# Mutating a nanobody against an Erythrobacter protein

The target was an SMc04008-like domain-containing protein from an unclassified Erythrobacter, and the sequence used may be just one domain of it. The site was a largely helical surface, bordered by loops, that mixed hydrophobic and charged side chains.

Target sequence: MTDHNDPLDTLDDQYAAAAFRRLVRHLRHRHDAQNIELMGLAGFCRNCLADWIRDAGYEGDKAQARELIHGMPMEEWKATRQLPATEEQIAAMEKSLTRNKPDLR

The binder was a nanobody (VHH), numbered here sequentially along its chain rather than by an antibody scheme.

Starting sequence: EVQLVESGGGLVQAGGSLRLSCAASGSTLSDFHSRWYRQAPGKQRELVASIPDDEYKYYVDSVKGRFTISRDNAENTLYLQMNSLKPEDTAVYYCWDQTPGRGYKYYWGQGTQVTVSS

Predicted starting complex, target first:
């Protein structure tokens, strides 16, 4: 009676963790992809990954989680990597976020 | 558990100002995904302003330059400063927030009425 059986749920945690770390390091390398652009494309960004590790039980606070994901303190990331968002990027993000409602039940 | 409660609505003459507040209880407001919506009689609910990230604020064109969204983390409160109000701003205003922790949980306030008379 496990009524749903998503194969992702059976992936060994070791493999999932390794893939996640590779994803995070890849996103650090691709700092040209701005958080605002990721939000517009997919409804999540590096800050969301920081939230997700805290959801999973990471005991660091928000700033520690953001630093863990970005590979540097967030103030340094904003000063050295982040570009000002354009009006088009902000609009794209808002449109994208309306699709994030996984649900309200 | 999490509740959002709006306040600050009321009746105001055109050209006036109001400041709406949305106080959260049961959890802290999201740093990432706070919004104000409004719904006029007979119309669909529409987004008015949002703070999807600390760095970014969005406003619908009809309120740009007149409304300002802000958040006070110390008071756990989201605000909407509404200046130069017009009769077409008359609506029930709702706050909306996505709290961190446990993924994408979304919360709506119960709404506060704003009525702008000429």

Every structure and outcome below is a computed prediction, and none comes from an assay. In each round, a script mutated the current lead, and the variant was compared with that lead. The starting design had no reliable modelled position on the target.

## Round 1: S50T and Y58E

S50T added a methyl group in the binder's CDR2, while Y58E swapped a nearby aromatic ring for an acid. Neither original residue had contacts that could be assigned. The pair underperformed in silico. The variant's placement was also uncertain, leaving no structural explanation.

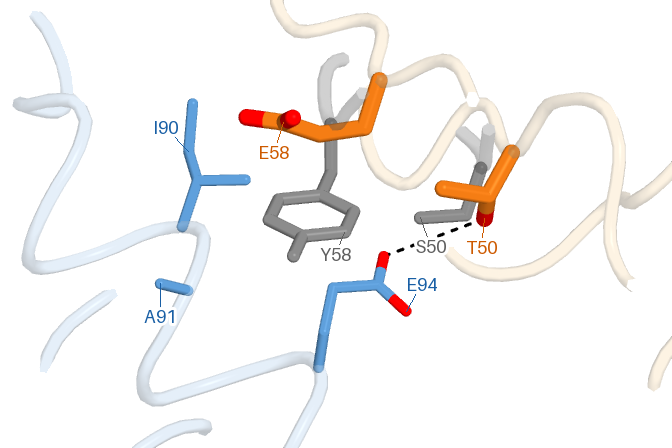
S50T and Y58E near target I90, A91 and E94, with old side chains in gray, new ones in orange and target residues in blue. Here and below, any dashes link polar atoms that lie close in one sampled model; the description keeps to bonds found in a majority of the models.

## Round 2: E55A

E55A trimmed a CDR2 glutamate, whose partners were unknown, to alanine. Predicted affinity was lower. No dependable pose emerged, so any value in the lost charge was a guess at this stage.

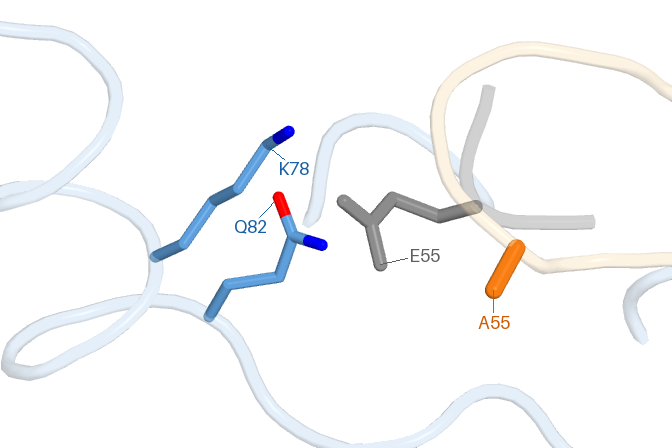
E55A with target K78 and Q82.

## Round 3: H33K and Y56D

H33K put a positive charge in CDR1 and Y56D a negative one in CDR2, replacing ring-bearing residues with no established contacts. The modelled interaction got weaker. With the binder still unplaced, neither mutation could be singled out.

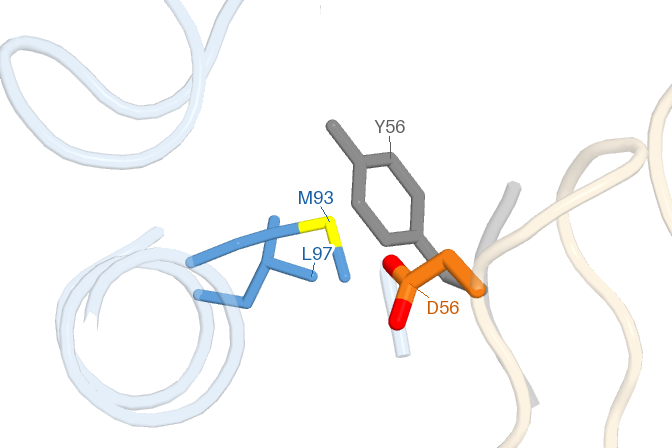
Y56D near target M93 and L97, with the old binder laid onto the new pose.

## Round 4: Y56K

The same binder tyrosine, its role still undefined, became lysine. This variant underperformed the starting design in silico and lacked a trustworthy pose. Both charges had now fared poorly here, hinting that the ring was useful, though only Y56K was tested alone.

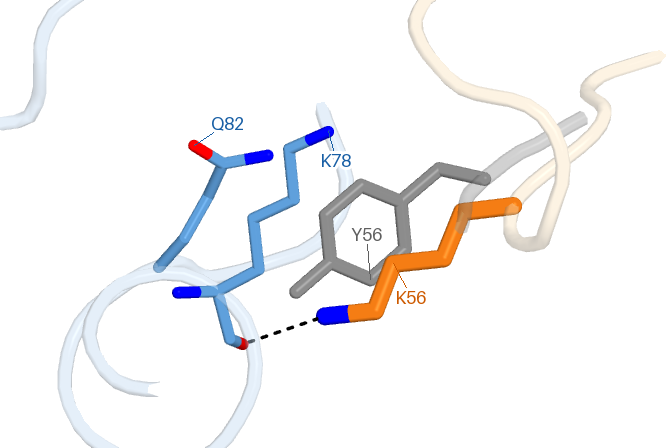
Y56K near target K78 and Q82, with the old binder laid onto the new pose.

## Round 5: F32Q

F32Q replaced a CDR1 phenylalanine of unknown contacts with polar glutamine. Predicted affinity was higher, and the variant became the current lead.

The nanobody now had a credible pose, in which its Q32 hydrogen-bonded to target D51. An amide can donate a hydrogen bond to a carboxylate, as a phenyl ring cannot, and this may have helped settle the loop.

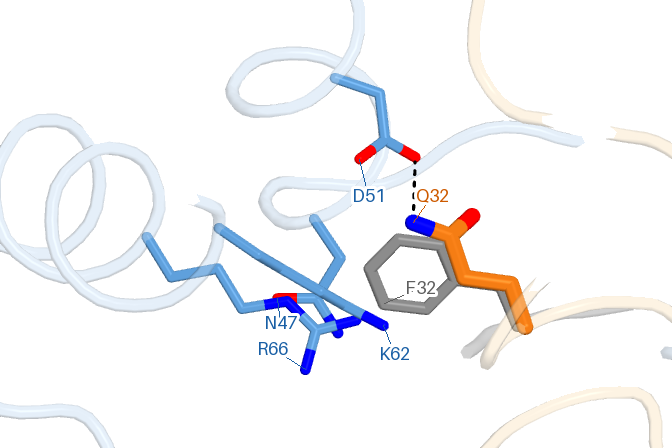
F32Q with target N47, D51, K62 and R66.

## Round 6: S50D

In the new lead, binder S50 hydrogen-bonded to target E94. Changing it to aspartate made the modelled interaction much weaker, and the pose became unreliable. The likely cause was that a hydrogen-bond donor had given way to a negative charge, facing another negative charge.

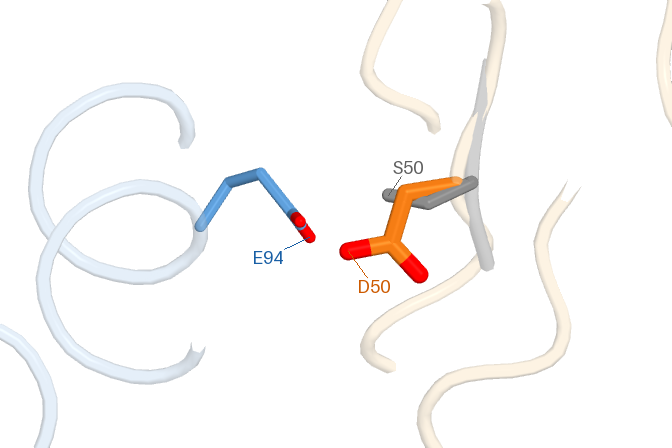
S50D beside target E94, with the variant laid onto the earlier design's pose.

## Round 7: Y58N

Binder Y58 lay against target I90, A91 and E94, and Y58N exchanged its ring for a short amide. Predicted affinity fell sharply. The variant had no secure placement, probably because asparagine was too small and polar to cover that stretch of helix.

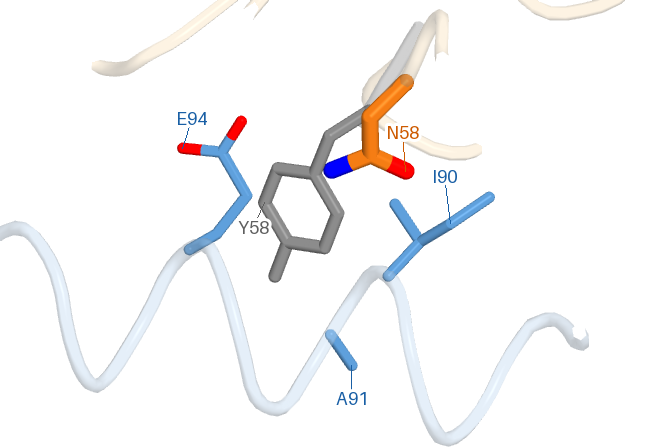
Y58N with target I90, A91 and E94.

## Round 8: E55D and Y104N

E55D shortened a binder acid that formed a salt bridge with target K78 and a hydrogen bond with Q82. Y104N removed a CDR3 ring that rested on target N100. Together they underperformed in silico, without a convincing pose. Lost reach at 55 would fit the earlier E55A result, but lost packing at 104 could equally have been responsible.

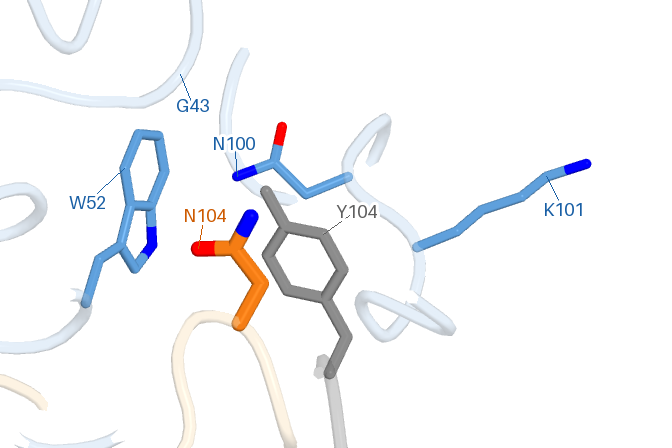
Y104N with target G43, W52, N100 and K101.

## Round 9: S50Y, G101H and Y104W

All three mutations added bulk. Binder S50 had hydrogen-bonded to target E94, the G101 backbone to target D55, and Y104 had leaned on target N100. The modelled interaction weakened greatly, and the binder could no longer be placed with confidence. Crowding was plausible, though its source could not be isolated.

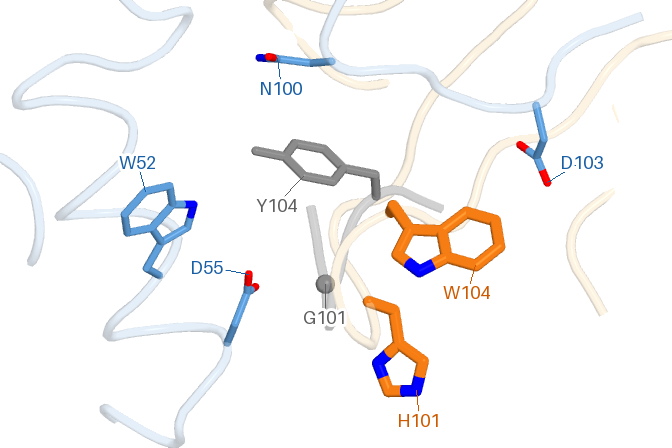
Y104W and G101H with target W52, D55, N100 and D103, the variant laid onto the earlier design's pose.

## Round 10: Y58N, Y104F and Y106N

Three binder tyrosines changed together. Y58 had covered target I90, A91 and E94, and Y104 had touched target N100. Y106 had hydrogen-bonded to the backbone of that asparagine and rested on target P102.

Predicted affinity was far lower, with no reliable pose. Y58N had done similar damage alone, so little could be learned about the two CDR3 mutations.

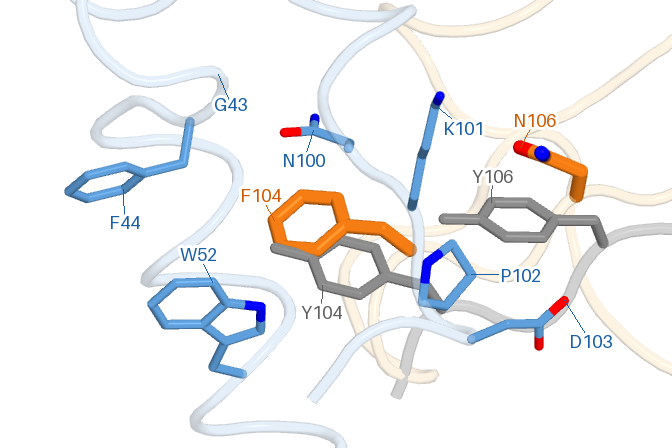
Y104F and Y106N with target G43, F44, W52 and the N100 to D103 stretch.

## Round 11: S50W and Y58T

S50W put a large ring where the binder's serine met target E94, and Y58T took one away from target I90, A91 and E94. The variant underperformed by a wide margin in silico, and its placement was uncertain. Presumably tryptophan could not stand in for the small donor, threonine could not match the tyrosine's coverage, or both.

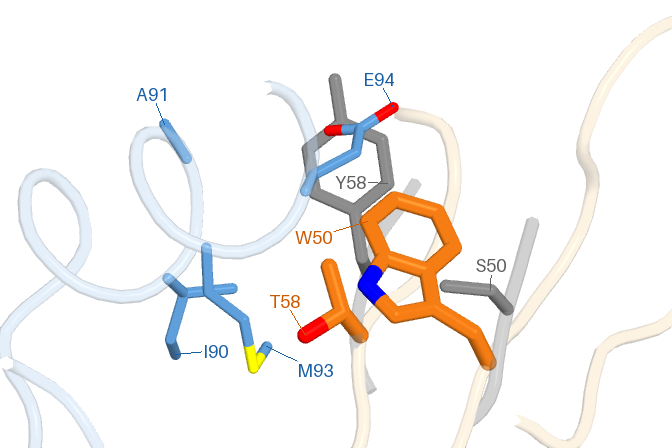
S50W and Y58T with target I90, A91, M93 and E94.

## Round 12: D31Y and D54Y

Binder D31 in CDR1 and D54 in CDR2 each formed a salt bridge with target K62, and D31 also engaged it through packing and a backbone hydrogen bond. With both changed to tyrosine, the modelled interaction got weaker.

The pose remained interpretable: both new rings lay against target K62, and Y54 also touched target R66. On this basic patch, the added packing apparently did not repay the lost charge pairing.

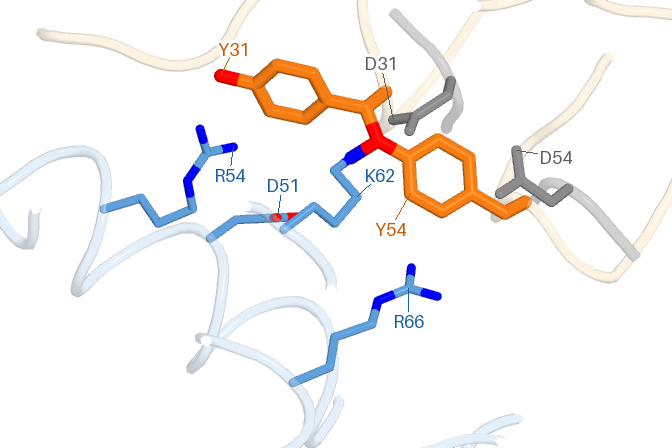
D31Y and D54Y with target D51, R54, K62 and R66.

## Round 13: S50G

S50G removed the binder side chain that hydrogen-bonded to target E94. Predicted affinity was lower, and the pose was no longer dependable. Glycine adds neither bulk nor charge, which suggested that the serine hydroxyl itself contributed, although extra backbone flexibility may also have mattered.

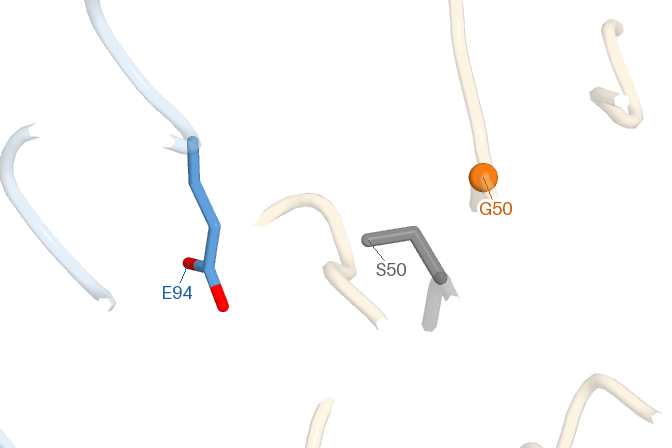
S50G beside target E94.

## Round 14: G101S and Y106D

Both mutations were in CDR3. Binder G101 had made a backbone hydrogen bond to target D55, while Y106 had bonded to the target's N100 backbone and sat against its P102. The pair outperformed the current lead in silico and was carried forward.

Binder S101 only grazed target D55, but D106 formed a salt bridge with target K101. That charge pair was a plausible source of the gain, though neither mutation was tested alone.

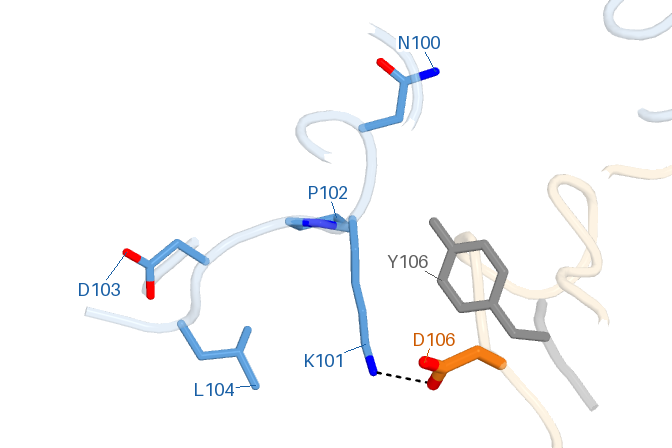
Y106D with the target's N100, K101, P102, D103 and L104.

## Round 15: Y104W

Binder Y104 now nestled against target N100, K101 and P102. Enlarging it to tryptophan made predicted affinity much lower. No trustworthy pose remained to show why, but the bigger ring may not have fitted the way this lead sat on the target.

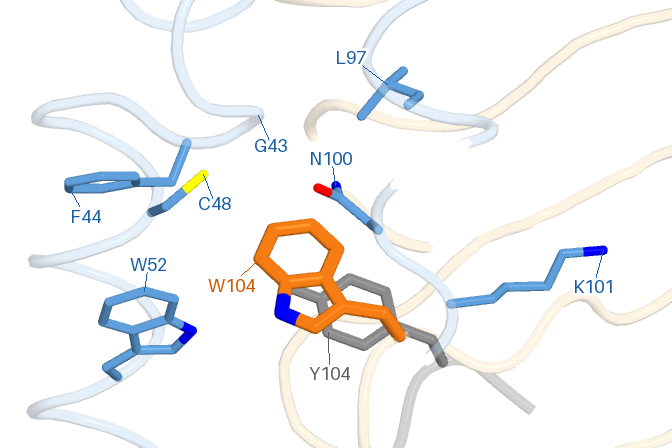
Y104W with target G43, F44, C48, W52, L97, N100 and K101.

## Round 16: Q32F, P52V and Y104W

Q32F restored the binder's original phenylalanine, at a point where the glutamine no longer held any steady target contact. P52V replaced a CDR2 proline that touched target M93, and Y104W again altered the ring lying on target N100, K101 and P102. The modelled interaction got much stronger, and this variant became the current lead.

Binder F32 packed against target M39, C48 and L97, V52 against M39, M93 and L97, and W104 against F44 and N100. Elsewhere, binder D53 gained a hydrogen bond to target N47 and a salt bridge with R66, and binder Y56 reached target M39.

The mutations seemed to cooperate in covering a hydrophobic patch. Replacing F32 had helped earlier, and W104 alone had hurt, so their value evidently depended on context. Valine may have let CDR2 sit in a way that suited both rings, but no variant isolated it.

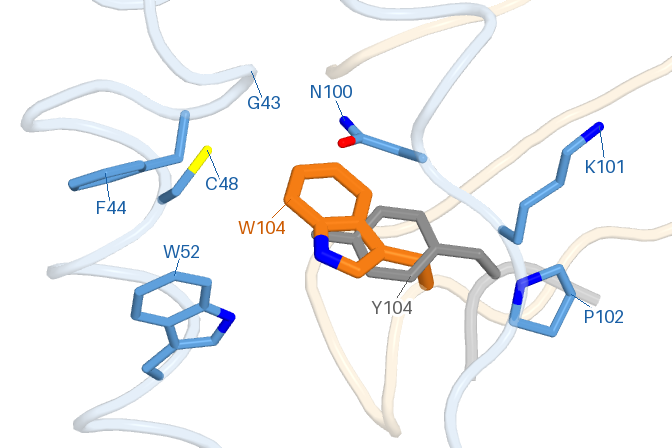
Y104W with target G43, F44, C48, W52, N100, K101 and P102.

## Round 17: D31T and H33L

In this lead, binder D31 simply rested against target K62, while H33 hydrogen-bonded to target E94 and touched L97. After their change to threonine and leucine, predicted affinity was essentially unchanged, and the lead was kept.

Binder T31 added side-chain and backbone hydrogen bonds to target K62, while binder S30 lost its backbone bond to that lysine. L33 stayed on target L97 but could not bond to E94. With some extra packing elsewhere, gains and losses probably cancelled.

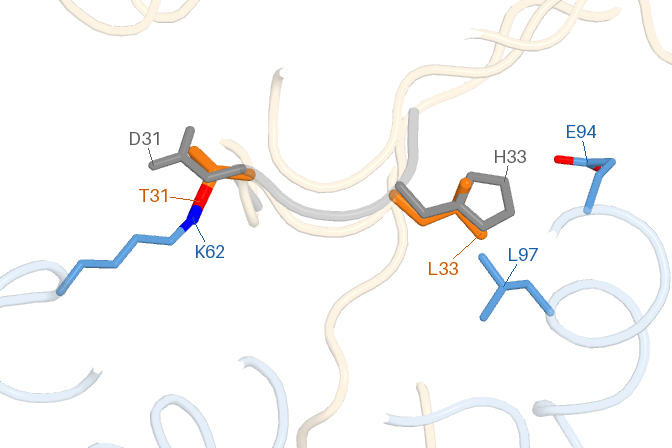
D31T and H33L with target K62, E94 and L97.

## Round 18: H33Y, S50H and W104Y

H33Y and S50H enlarged two binder residues that hydrogen-bonded to target E94, with H33 also touching L97. W104Y shrank the ring on target F44 and N100. The variant strongly underperformed in silico.

The pose shifted. Binder Y33 and H50 merely packed against target L97 and E94, respectively, and Y104 touched target N100 and P102 but not F44. Binder R35 lost its salt bridge with target E94 and its hydrogen bond to T98, and S30 let go of target K62. Dismantling the polar network around E94 likely accounted for part of the drop.

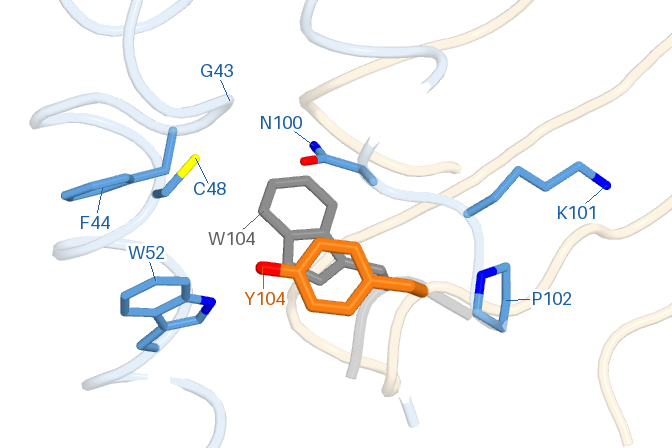
W104Y with target G43, F44, C48, W52, N100, K101 and P102.

## Round 19: V52P, Y58K and P100Y

Binder V52 had sat against target M39, M93 and L97, and Y58 against I90, A91 and E94. Binder P100, in CDR3, had contacted target C48 and D51 and made a backbone hydrogen bond to W52. With proline, lysine and tyrosine in their respective places, the modelled interaction was far weaker.

The nanobody moved. Its P52 touched only target I90, K58 formed a salt bridge with target E94, and Y100 stayed on target C48 and D51 without the bond to W52. Binder D31 found target N47 and R66, but F32 lost target C48. The new polar contacts apparently could not make up for the disrupted hydrophobic packing.

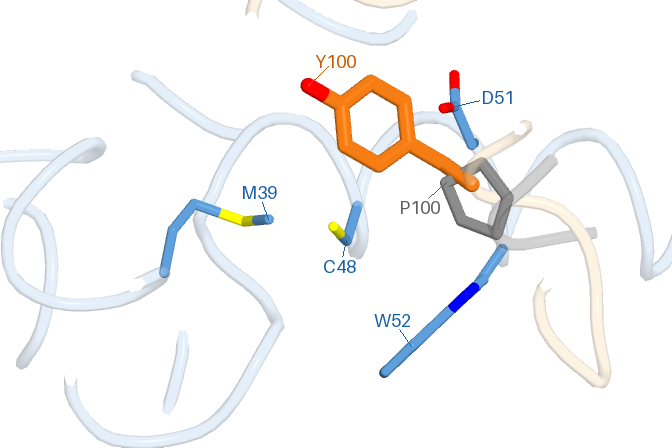
P100Y with target M39, C48, D51 and W52.

## The resulting design

The best design overall was the lead from round 16. It carried P52V, G101S, Y104W and Y106D, with position 32 back at phenylalanine. It far outperformed the starting design in silico, and its interface was predicted with confidence.

Final sequence: EVQLVESGGGLVQAGGSLRLSCAASGSTLSDFHSRWYRQAPGKQRELVASIVDDEYKYYVDSVKGRFTISRDNAENTLYLQMNSLKPEDTAVYYCWDQTPSRGWKDYWGQGTQVTVSS

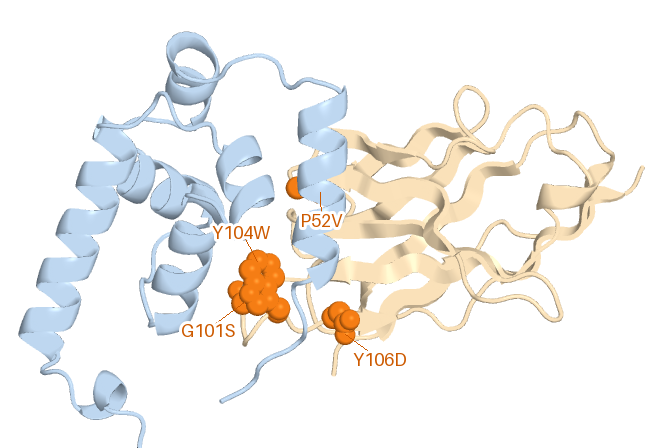
The final complex, with the target in pale blue, the binder in pale orange and side chains that differ from the start as orange spheres.

## What this target wants

The predictions favored hydrophobic coverage of target M39, C48, M93 and L97, shared between an aromatic ring at binder position 32 and a compact, branched side chain at 52. Binder Y56 and Y58 extended that coverage to target I36, A85, I90 and A91. Tryptophan at binder 104 reached target F44, but was favored only alongside F32 and V52.

Around this patch, the models favored well-matched polar partners. Target E94 was held by binder H33, R35 and S50, with serine preferred over every alternative tried at 50. Binder acids suited the target's basic residues, with D53 on R66 and E55 on K78. In CDR3, Q98 bonded to the target's N100 backbone, P100 met target C48, D51 and W52, and S101 bonded to target D55. Binder D106 had no listed contact in the final interface, so its lasting role was uncertain, while positions 31 and 33 tolerated a joint change.

The predictions argued against an acid or a bulky residue at binder 50, small polar or charged replacements for the tyrosines at 56 and 58, and trading away acids that paired with target lysines. Several of these preferences rested on combined mutations, and any new ring would need judging together with its neighbors.